# Replacements in a nanobody designed against a DUF5615 protein

The target is a DUF5615 domain-containing protein from Planctomycetota, possibly a single domain of it.

Target sequence: MRLLADAHISRGMVAFLESLNHDVLHAGALEPRLSDSAVLKLAAEQERVVLTADKDFGELVFRQLQPNSGVVLIRLTAASEAERLALFVRAWPAIERSAPGHFVVVADRTVRRTALP

Starting nanobody: QVQLQESGGGLVMTGGSLRLSCAVSGRISSSTYMAWFRQAPGKEREFVSGMLWSVGRGYSADSVKDRFTISRDKTKNTVYLQMNSLKPEDTAVYYCAAQQGGEFEDGEVLLGYDYWGQGTQVTVSS

Predicted structure:
């Protein structure tokens, strides 16, 4: 799978995805820093699923109808990075089979998917 | 159906090592998630370490991540917890748990541990 992780996605999550041979572009490595709309546009041009913790991507996708290849929104509430990573890993099989063509929300006990407009 | 049986617990001195085993009977899939939990007397059960069955790399809680490593042997259908540099605060009953994963229903799948072992006691003396 091809992904674009926004700047706030942990290096641990990126390393996990790369260990599964996913192609991950990390927005934190880009200059200048991109706005959320620019992130979504770049991801659409490169056919990448956006991985983000920023709920503003819901506005971009569902109200502004910006073109995209899918979004995964992380809403994990665990206090430590290590625990959030463990929960992300646990959720990954469900995320992987849903993320293309969907807006996916990852919560502590659920994965929810909504088809893209 | 899945059954989980832990073994390898016991008494060990501070600084010592133990390896716990969790024998898995029944069906295991690529989406099966295996975890270790522990519960000390008077405390709530806490996450220790976990891994996807299909992936050879695991992840551990901050309190143990430099000392405890989860692994599995697909040939033996067994999950391990290697515990090094043990401390008295590691004294607990250790449980193996499994999540099989579910199907999406109305756009949602629930995450949670479907199966638990009976536990194995680890006691670390000073």

Numbering runs sequentially along each chain and follows no antibody scheme. All structures and binding changes here are predictions, not measurements.

The starting design uses CDR1, CDR2 and framework Phe47 to cover a helical target surface that includes Phe16, Leu20, Ala86, Val89 and Pro93. CDR3 runs alongside the target's Arg109 to Arg113, pairing with it through backbone hydrogen bonds. Each round modifies the parent sequence, meaning the best design so far.

## Round 1

Val55Ile+Tyr113Trp enlarges two binder residues: Val55 rests on target Leu20, and Tyr113 grazes target Arg90. From what the model says, the pair likely diminishes binding greatly, so the parent stays.

No reliable pose emerges. Both replacements preserve chemical character, so added bulk may be the difficulty, though neither is tested alone.

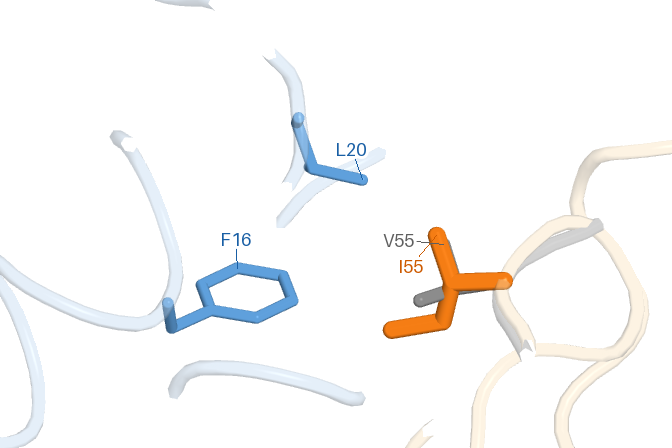
Val55Ile with target Phe16 and Leu20, showing the old side chain in gray, the new in orange and target residues in blue. Here and below, any dashes link polar atoms that lie close in one sampled model; the text goes by what most predictions agree on, which may be fewer bonds.

## Round 2

Next is Ser31Asp+Phe104Met+Gly107Ala+Leu110Ile. Ser31 touches target Pro93, and Phe104 covers target Ala94, Ser98, Val111 and Arg113. Gly107 pairs with the backbone of target Arg113, while Leu110 brushes target Arg109 and Thr110. The mutant should bind far less avidly than the parent sequence and is dropped.

Its placement is uncertain. Losing the broad phenylalanine ring is one plausible cost among the four changes.

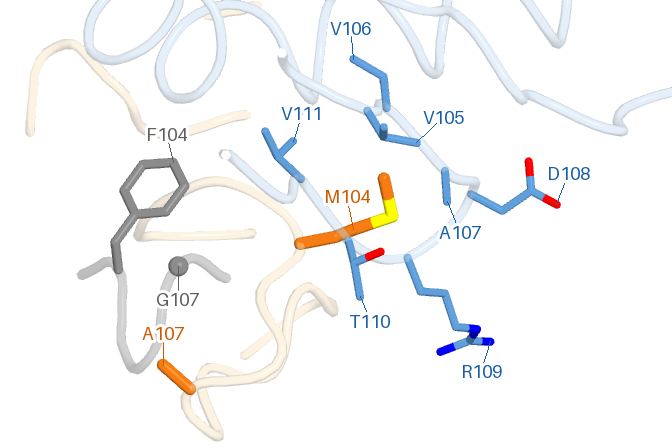
Phe104Met and Gly107Ala, laid onto the parent's pose, with target Val105 through Val111.

## Round 3

In Tyr33Glu+Leu52Tyr+Phe104Tyr+Gly112Pro, the outgoing Tyr33 hydrogen-bonds to the backbone of target Ala86 and lies against target Val89 and Arg90. Leu52 meets target Phe16, Val89 and Pro93, Phe104 covers the patch around target Ala94, and Gly112 skims target Arg90. Following these replacements, the target is predicted to be bound far worse, and the parent is kept.

The model finds no dependable arrangement. Added charge and hydroxyl groups may suit these largely nonpolar contacts poorly.

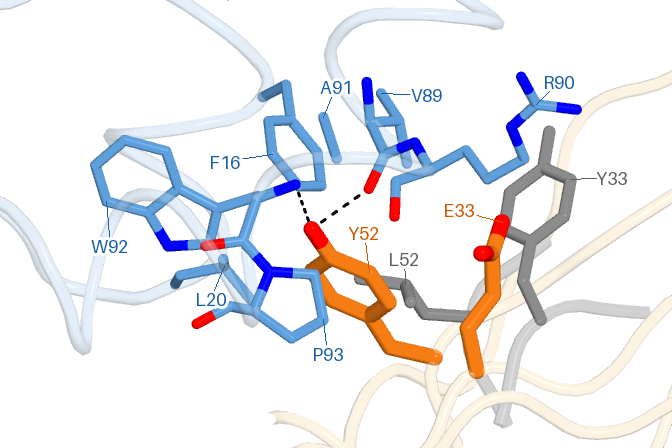
Leu52Tyr and Tyr33Glu with target Phe16, Leu20 and Val89 through Pro93.

## Round 4

Ser29Leu+Arg57Lys+Gly102Pro+Gly107Asp touches all three CDRs. Ser29 has no lasting contact, and Arg57 just reaches target Ala15. The backbones of Gly102 and Gly107 hydrogen-bond to target Arg97 and Arg113, respectively. The computed verdict is strongly detrimental, leaving the parent in place.

Without a trustworthy pose, the contacts cannot say which replacement matters.

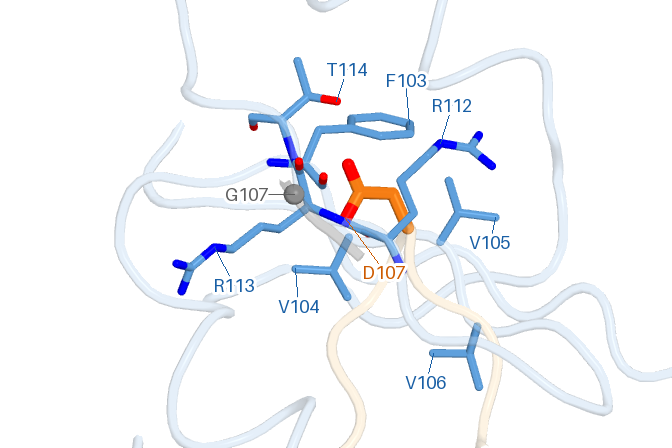
Gly107Asp, laid onto the parent's pose, with target Phe103 through Val106 and Arg112 through Thr114.

## Round 5

This round tries Ser31Met+Leu52Phe+Leu111Tyr+Tyr113Val. Ser31 and Leu52 share target Pro93, and Tyr113 lightly touches target Arg90. Binder Leu111 nestles among target Ala91, Arg109, Thr110 and Val111, pairing with that arginine's backbone. Predicted affinity is far lower than for the parent sequence, which stands.

The complex is not confidently modelled. Aromatic rings may crowd the spaces the two leucines fill.

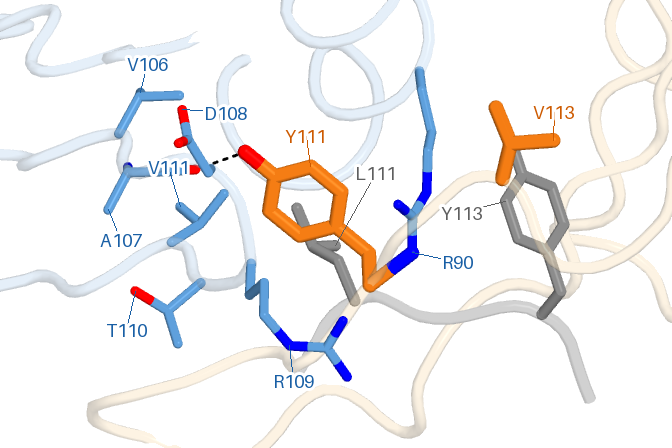
Leu111Tyr and Tyr113Val with target Arg90 and Val106 through Val111.

## Round 6

Ser31Gly+Leu52Val+Glu108Asp+Gly112Lys replaces Ser31 and Leu52 on the helical surface, Glu108 against target Thr110, and Gly112 at the edge of target Arg90. Modelled binding trails that of the parent sequence by a wide margin, and the variant is discarded.

No clear binding mode appears. Three shortened side chains could weaken packing, and lysine could be repelled by target Arg90.

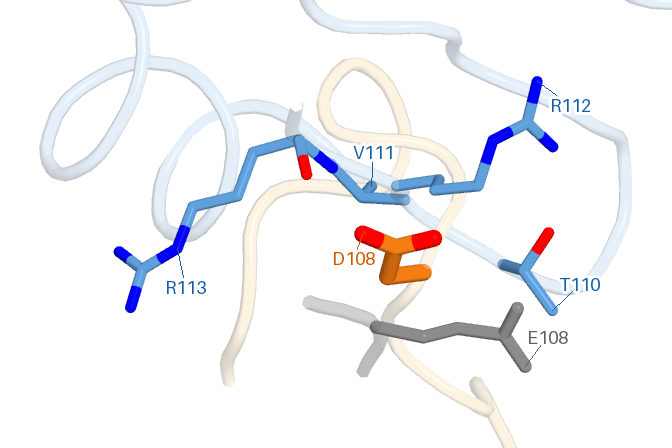
Glu108Asp, laid onto the parent's pose, with target Thr110 through Arg113.

## Round 7

Tyr33His+Leu111Pro changes the residues that hydrogen-bond to the backbones of target Ala86 and Arg109. From what the model says, it likely weakens binding severely, so neither replacement is kept.

The pose is unresolved. Proline lacks the amide hydrogen used in strand pairing, and histidine has less reach than tyrosine, so either could disturb an anchor.

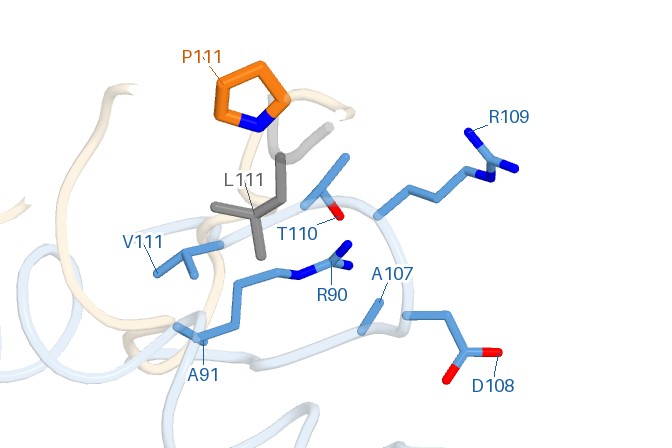
Leu111Pro, laid onto the parent's pose, with target Arg90, Ala91 and Ala107 through Val111.

## Round 8

Gly102Ala+Phe104Tyr adds a methyl where the binder backbone meets target Arg97, and a hydroxyl to the ring lying over target Ala94 and Val111. The mutant should bind much less avidly than the parent sequence, which carries on.

There is no credible pose to inspect. Phe104Tyr also appears in round 3, hinting that its hydroxyl is unwelcome, but it is never isolated.

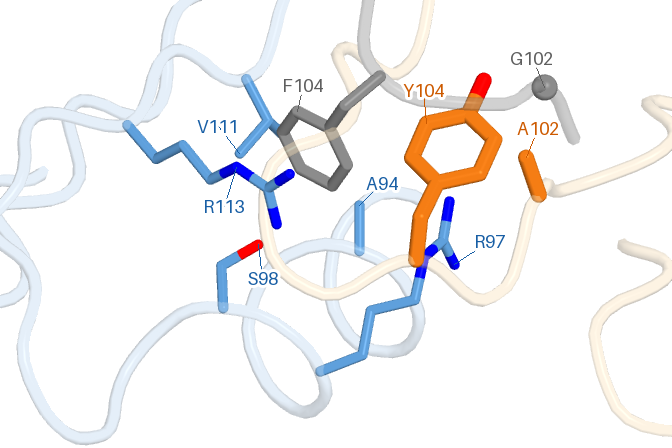
Phe104Tyr and Gly102Ala, laid onto the parent's pose, with target Ala94, Arg97, Ser98, Val111 and Arg113.

## Round 9

Gly102Pro+Asp106Gly+Gly107Asp+Leu110Arg lies entirely in CDR3. The glycines make backbone bonds to target Arg97 and Arg113, Asp106 has no stable contact, and Leu110 brushes target Arg109 and Thr110. Following these replacements, the target is predicted to be bound better, and the variant becomes the parent sequence.

Pro102 keeps its bond and adds packing on target Pro93 and Ala94. Gly106 hydrogen-bonds to target Arg113, and Asp107 adds packing and a salt bridge to its backbone pairing with that arginine. Arg110 remains peripheral. Binder Val109 shifts its packing from target Val111 to Ala94, while Phe104 leaves both.

Gly102Pro and Gly107Asp also appear in round 4, so their companions evidently matter. Gly106 may let the loop turn to present Asp107, or Ser29Leu or Arg57Lys may have been harmful.

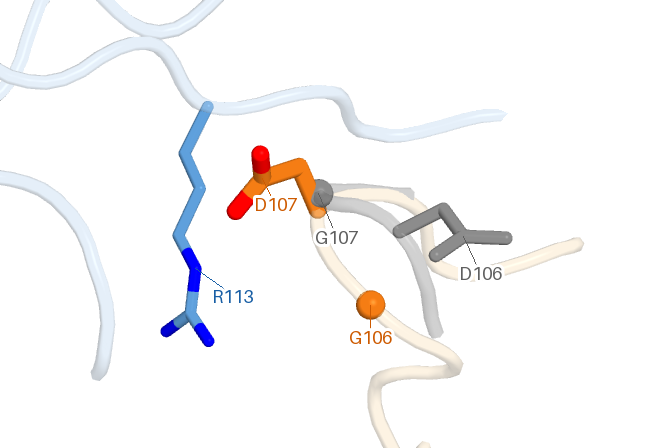
Gly107Asp and Asp106Gly with target Arg113.

## Round 10

Tyr33Asp+Val109Thr replaces the tyrosine spanning target Ala86, Val89 and Arg90, and the valine resting on target Ala94. The computed verdict is detrimental, and the round 9 parent stays.

Asp33 retains only the contact with target Arg90. Thr109 keeps its backbone pairing with target Val111 but leaves Ala94. Binder Phe104 regains target Ala94 and Val111, while Tyr59, Pro102 and Asp107 lose some packing. Both replaced positions seem to prefer nonpolar surface.

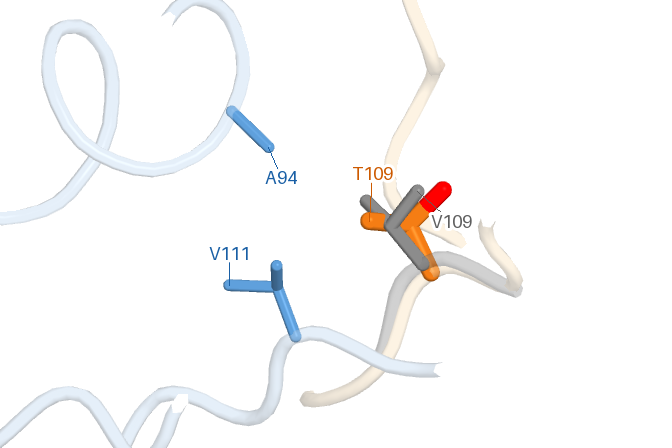
Val109Thr with target Ala94 and Val111.

## Round 11

Phe104Val+Leu111Phe shrinks the residue now lying on target Arg113 and enlarges the one tucked between target Ala91 and the paired strand. Predicted affinity is far lower than for the parent sequence, which is retained.

The model cannot place this variant with confidence. Both positions stay hydrophobic, suggesting that shape matters as well.

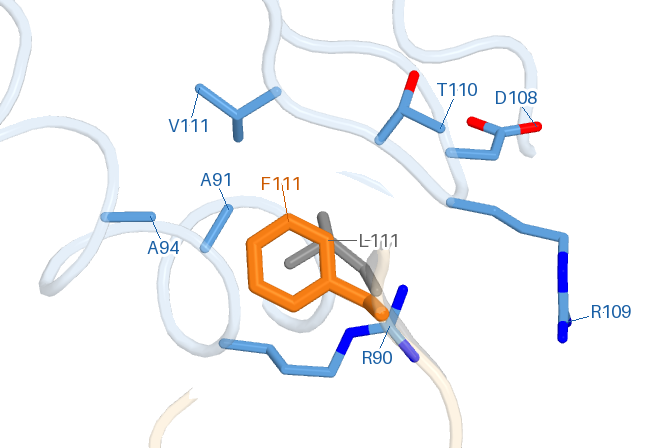
Leu111Phe with target Arg90, Ala91, Ala94 and Asp108 through Val111.

## Round 12

Tyr33Met+Pro102Trp+Asp107Glu+Leu111Trp alters four contact points: Tyr33 at target Ala86, Pro102 at target Pro93, Ala94 and Arg97, Asp107 at target Arg113, and Leu111 beside target Ala91. Modelled binding falls far behind that of the parent sequence, and nothing carries forward.

No convincing pose results. The tryptophans may be too large, and methionine cannot reproduce the tyrosine's hydroxyl bond.

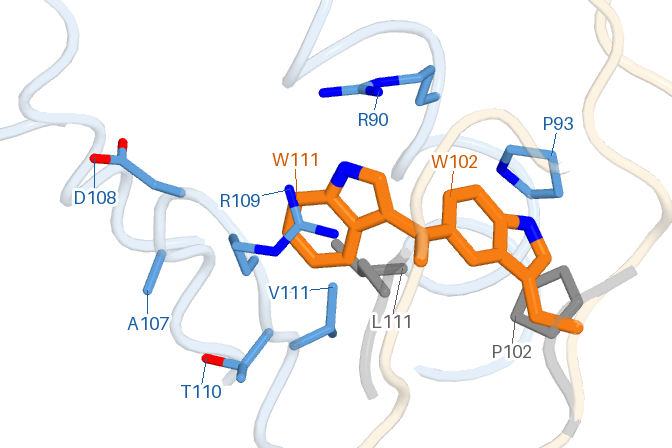
Leu111Trp and Pro102Trp with target Arg90, Pro93 and Ala107 through Val111.

## Round 13

Glu108Gln+Val109Leu acts on the paired strand. In this parent, Glu108 lies on target Thr110 and forms a salt bridge with target Arg112, while Val109 touches target Ala94. From what the model says, the pair likely diminishes binding, so the parent remains.

Gln108 makes only glancing contacts. Leu109 preserves backbone pairing but packs on target Val111 instead of Ala94, and Tyr33 loses its bond to target Ala86. The missing charge and the shifted fit may outweigh contacts gained by binder Gln99 and Phe104.

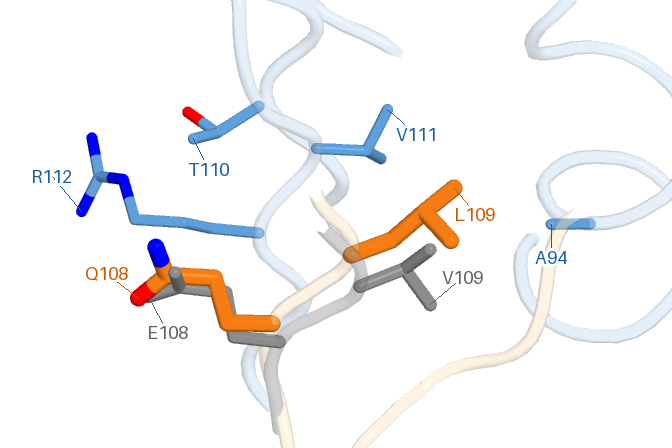
Val109Leu and Glu108Gln with target Ala94 and Thr110 through Arg112.

## Round 14

Glu105Asn+Gly112Glu removes one acid from CDR3 and adds another. Glu105 has no persistent contact, and Gly112 skims target Arg90. The mutant should bind far more avidly than the parent sequence and takes its place.

Neither new residue contacts the target steadily, so contacts do not explain the gain. A steadier loop, or charge better placed for this arginine-rich surface, is possible.

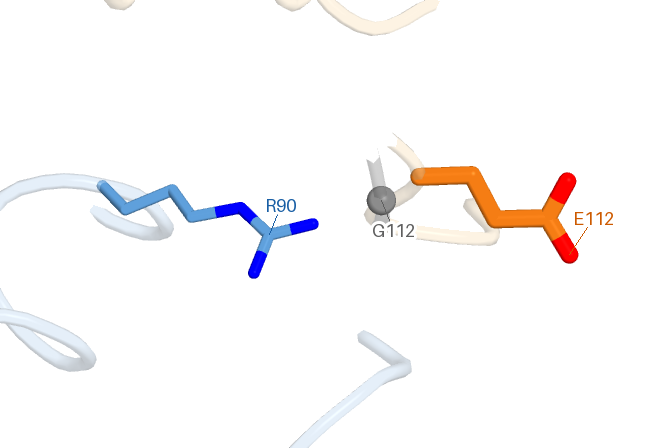
Gly112Glu with target Arg90.

## Round 15

Gly58Ser+Gln99Leu replaces Gly58, which has no regular target contact, and Gln99, which leans on and hydrogen-bonds to target Arg90. Following these replacements, the target is predicted to be bound better, and both are kept.

Leu99 gives up the hydrogen bond but keeps the packing, and Ser58 makes no steady contact. Pro102 gains packing on target Arg97, while Tyr59 leaves target Phe16. Leucine may suit the arginine's hydrocarbon stem, although serine could contribute indirectly.

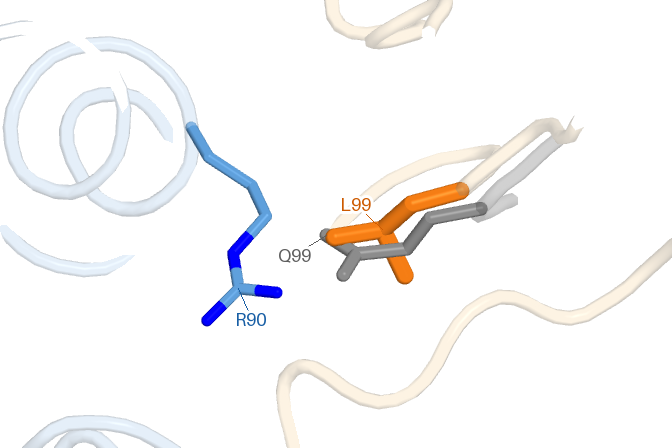
Gln99Leu with target Arg90.

## The resulting design

The best design combines the replacements of rounds 9, 14 and 15. It has a confidently modelled interface and is predicted to bind far better than the start.

Final sequence: QVQLQESGGGLVMTGGSLRLSCAVSGRISSSTYMAWFRQAPGKEREFVSGMLWSVGRSYSADSVKDRFTISRDKTKNTVYLQMNSLKPEDTAVYYCAALQGPEFNGDEVRLEYDYWGQGTQVTVSS

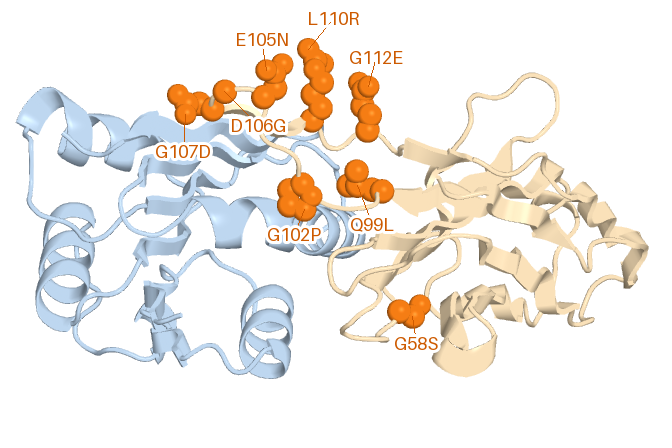
The final complex, with the target in pale blue, the binder in pale orange and side chains that differ from the start as orange spheres.

## What this target wants

On the target's helices, the predictions favor nonpolar coverage. Binder Leu52 and Val55 cover target Phe16, Pro93 and Leu20, while Phe47 and Tyr59 lie around target Ala86. Tyr33 supplies both a ring and a hydrogen bond, Leu99 rests on target Arg90, and compact Pro102 fits against target Pro93, Ala94 and Arg97.

Along the target's strand, they favor intact backbone pairing from binder positions 107, 109 and 111, with aliphatic Val109 and Leu111 and aromatic Phe104 nearby. Acids suit this arginine-rich stretch: Asp107, alongside Gly106, engages target Arg113, and Glu108 lies on target Thr110. Asn105 and Glu112 are favored as a pair despite lacking steady contacts.

The predictions argue against aromatics or proline at binder position 111, a polar or larger residue at 109, neutralizing Glu108, and replacing Tyr33, Leu52 or Phe104. Every round changes several residues, so these preferences are inferences from combinations.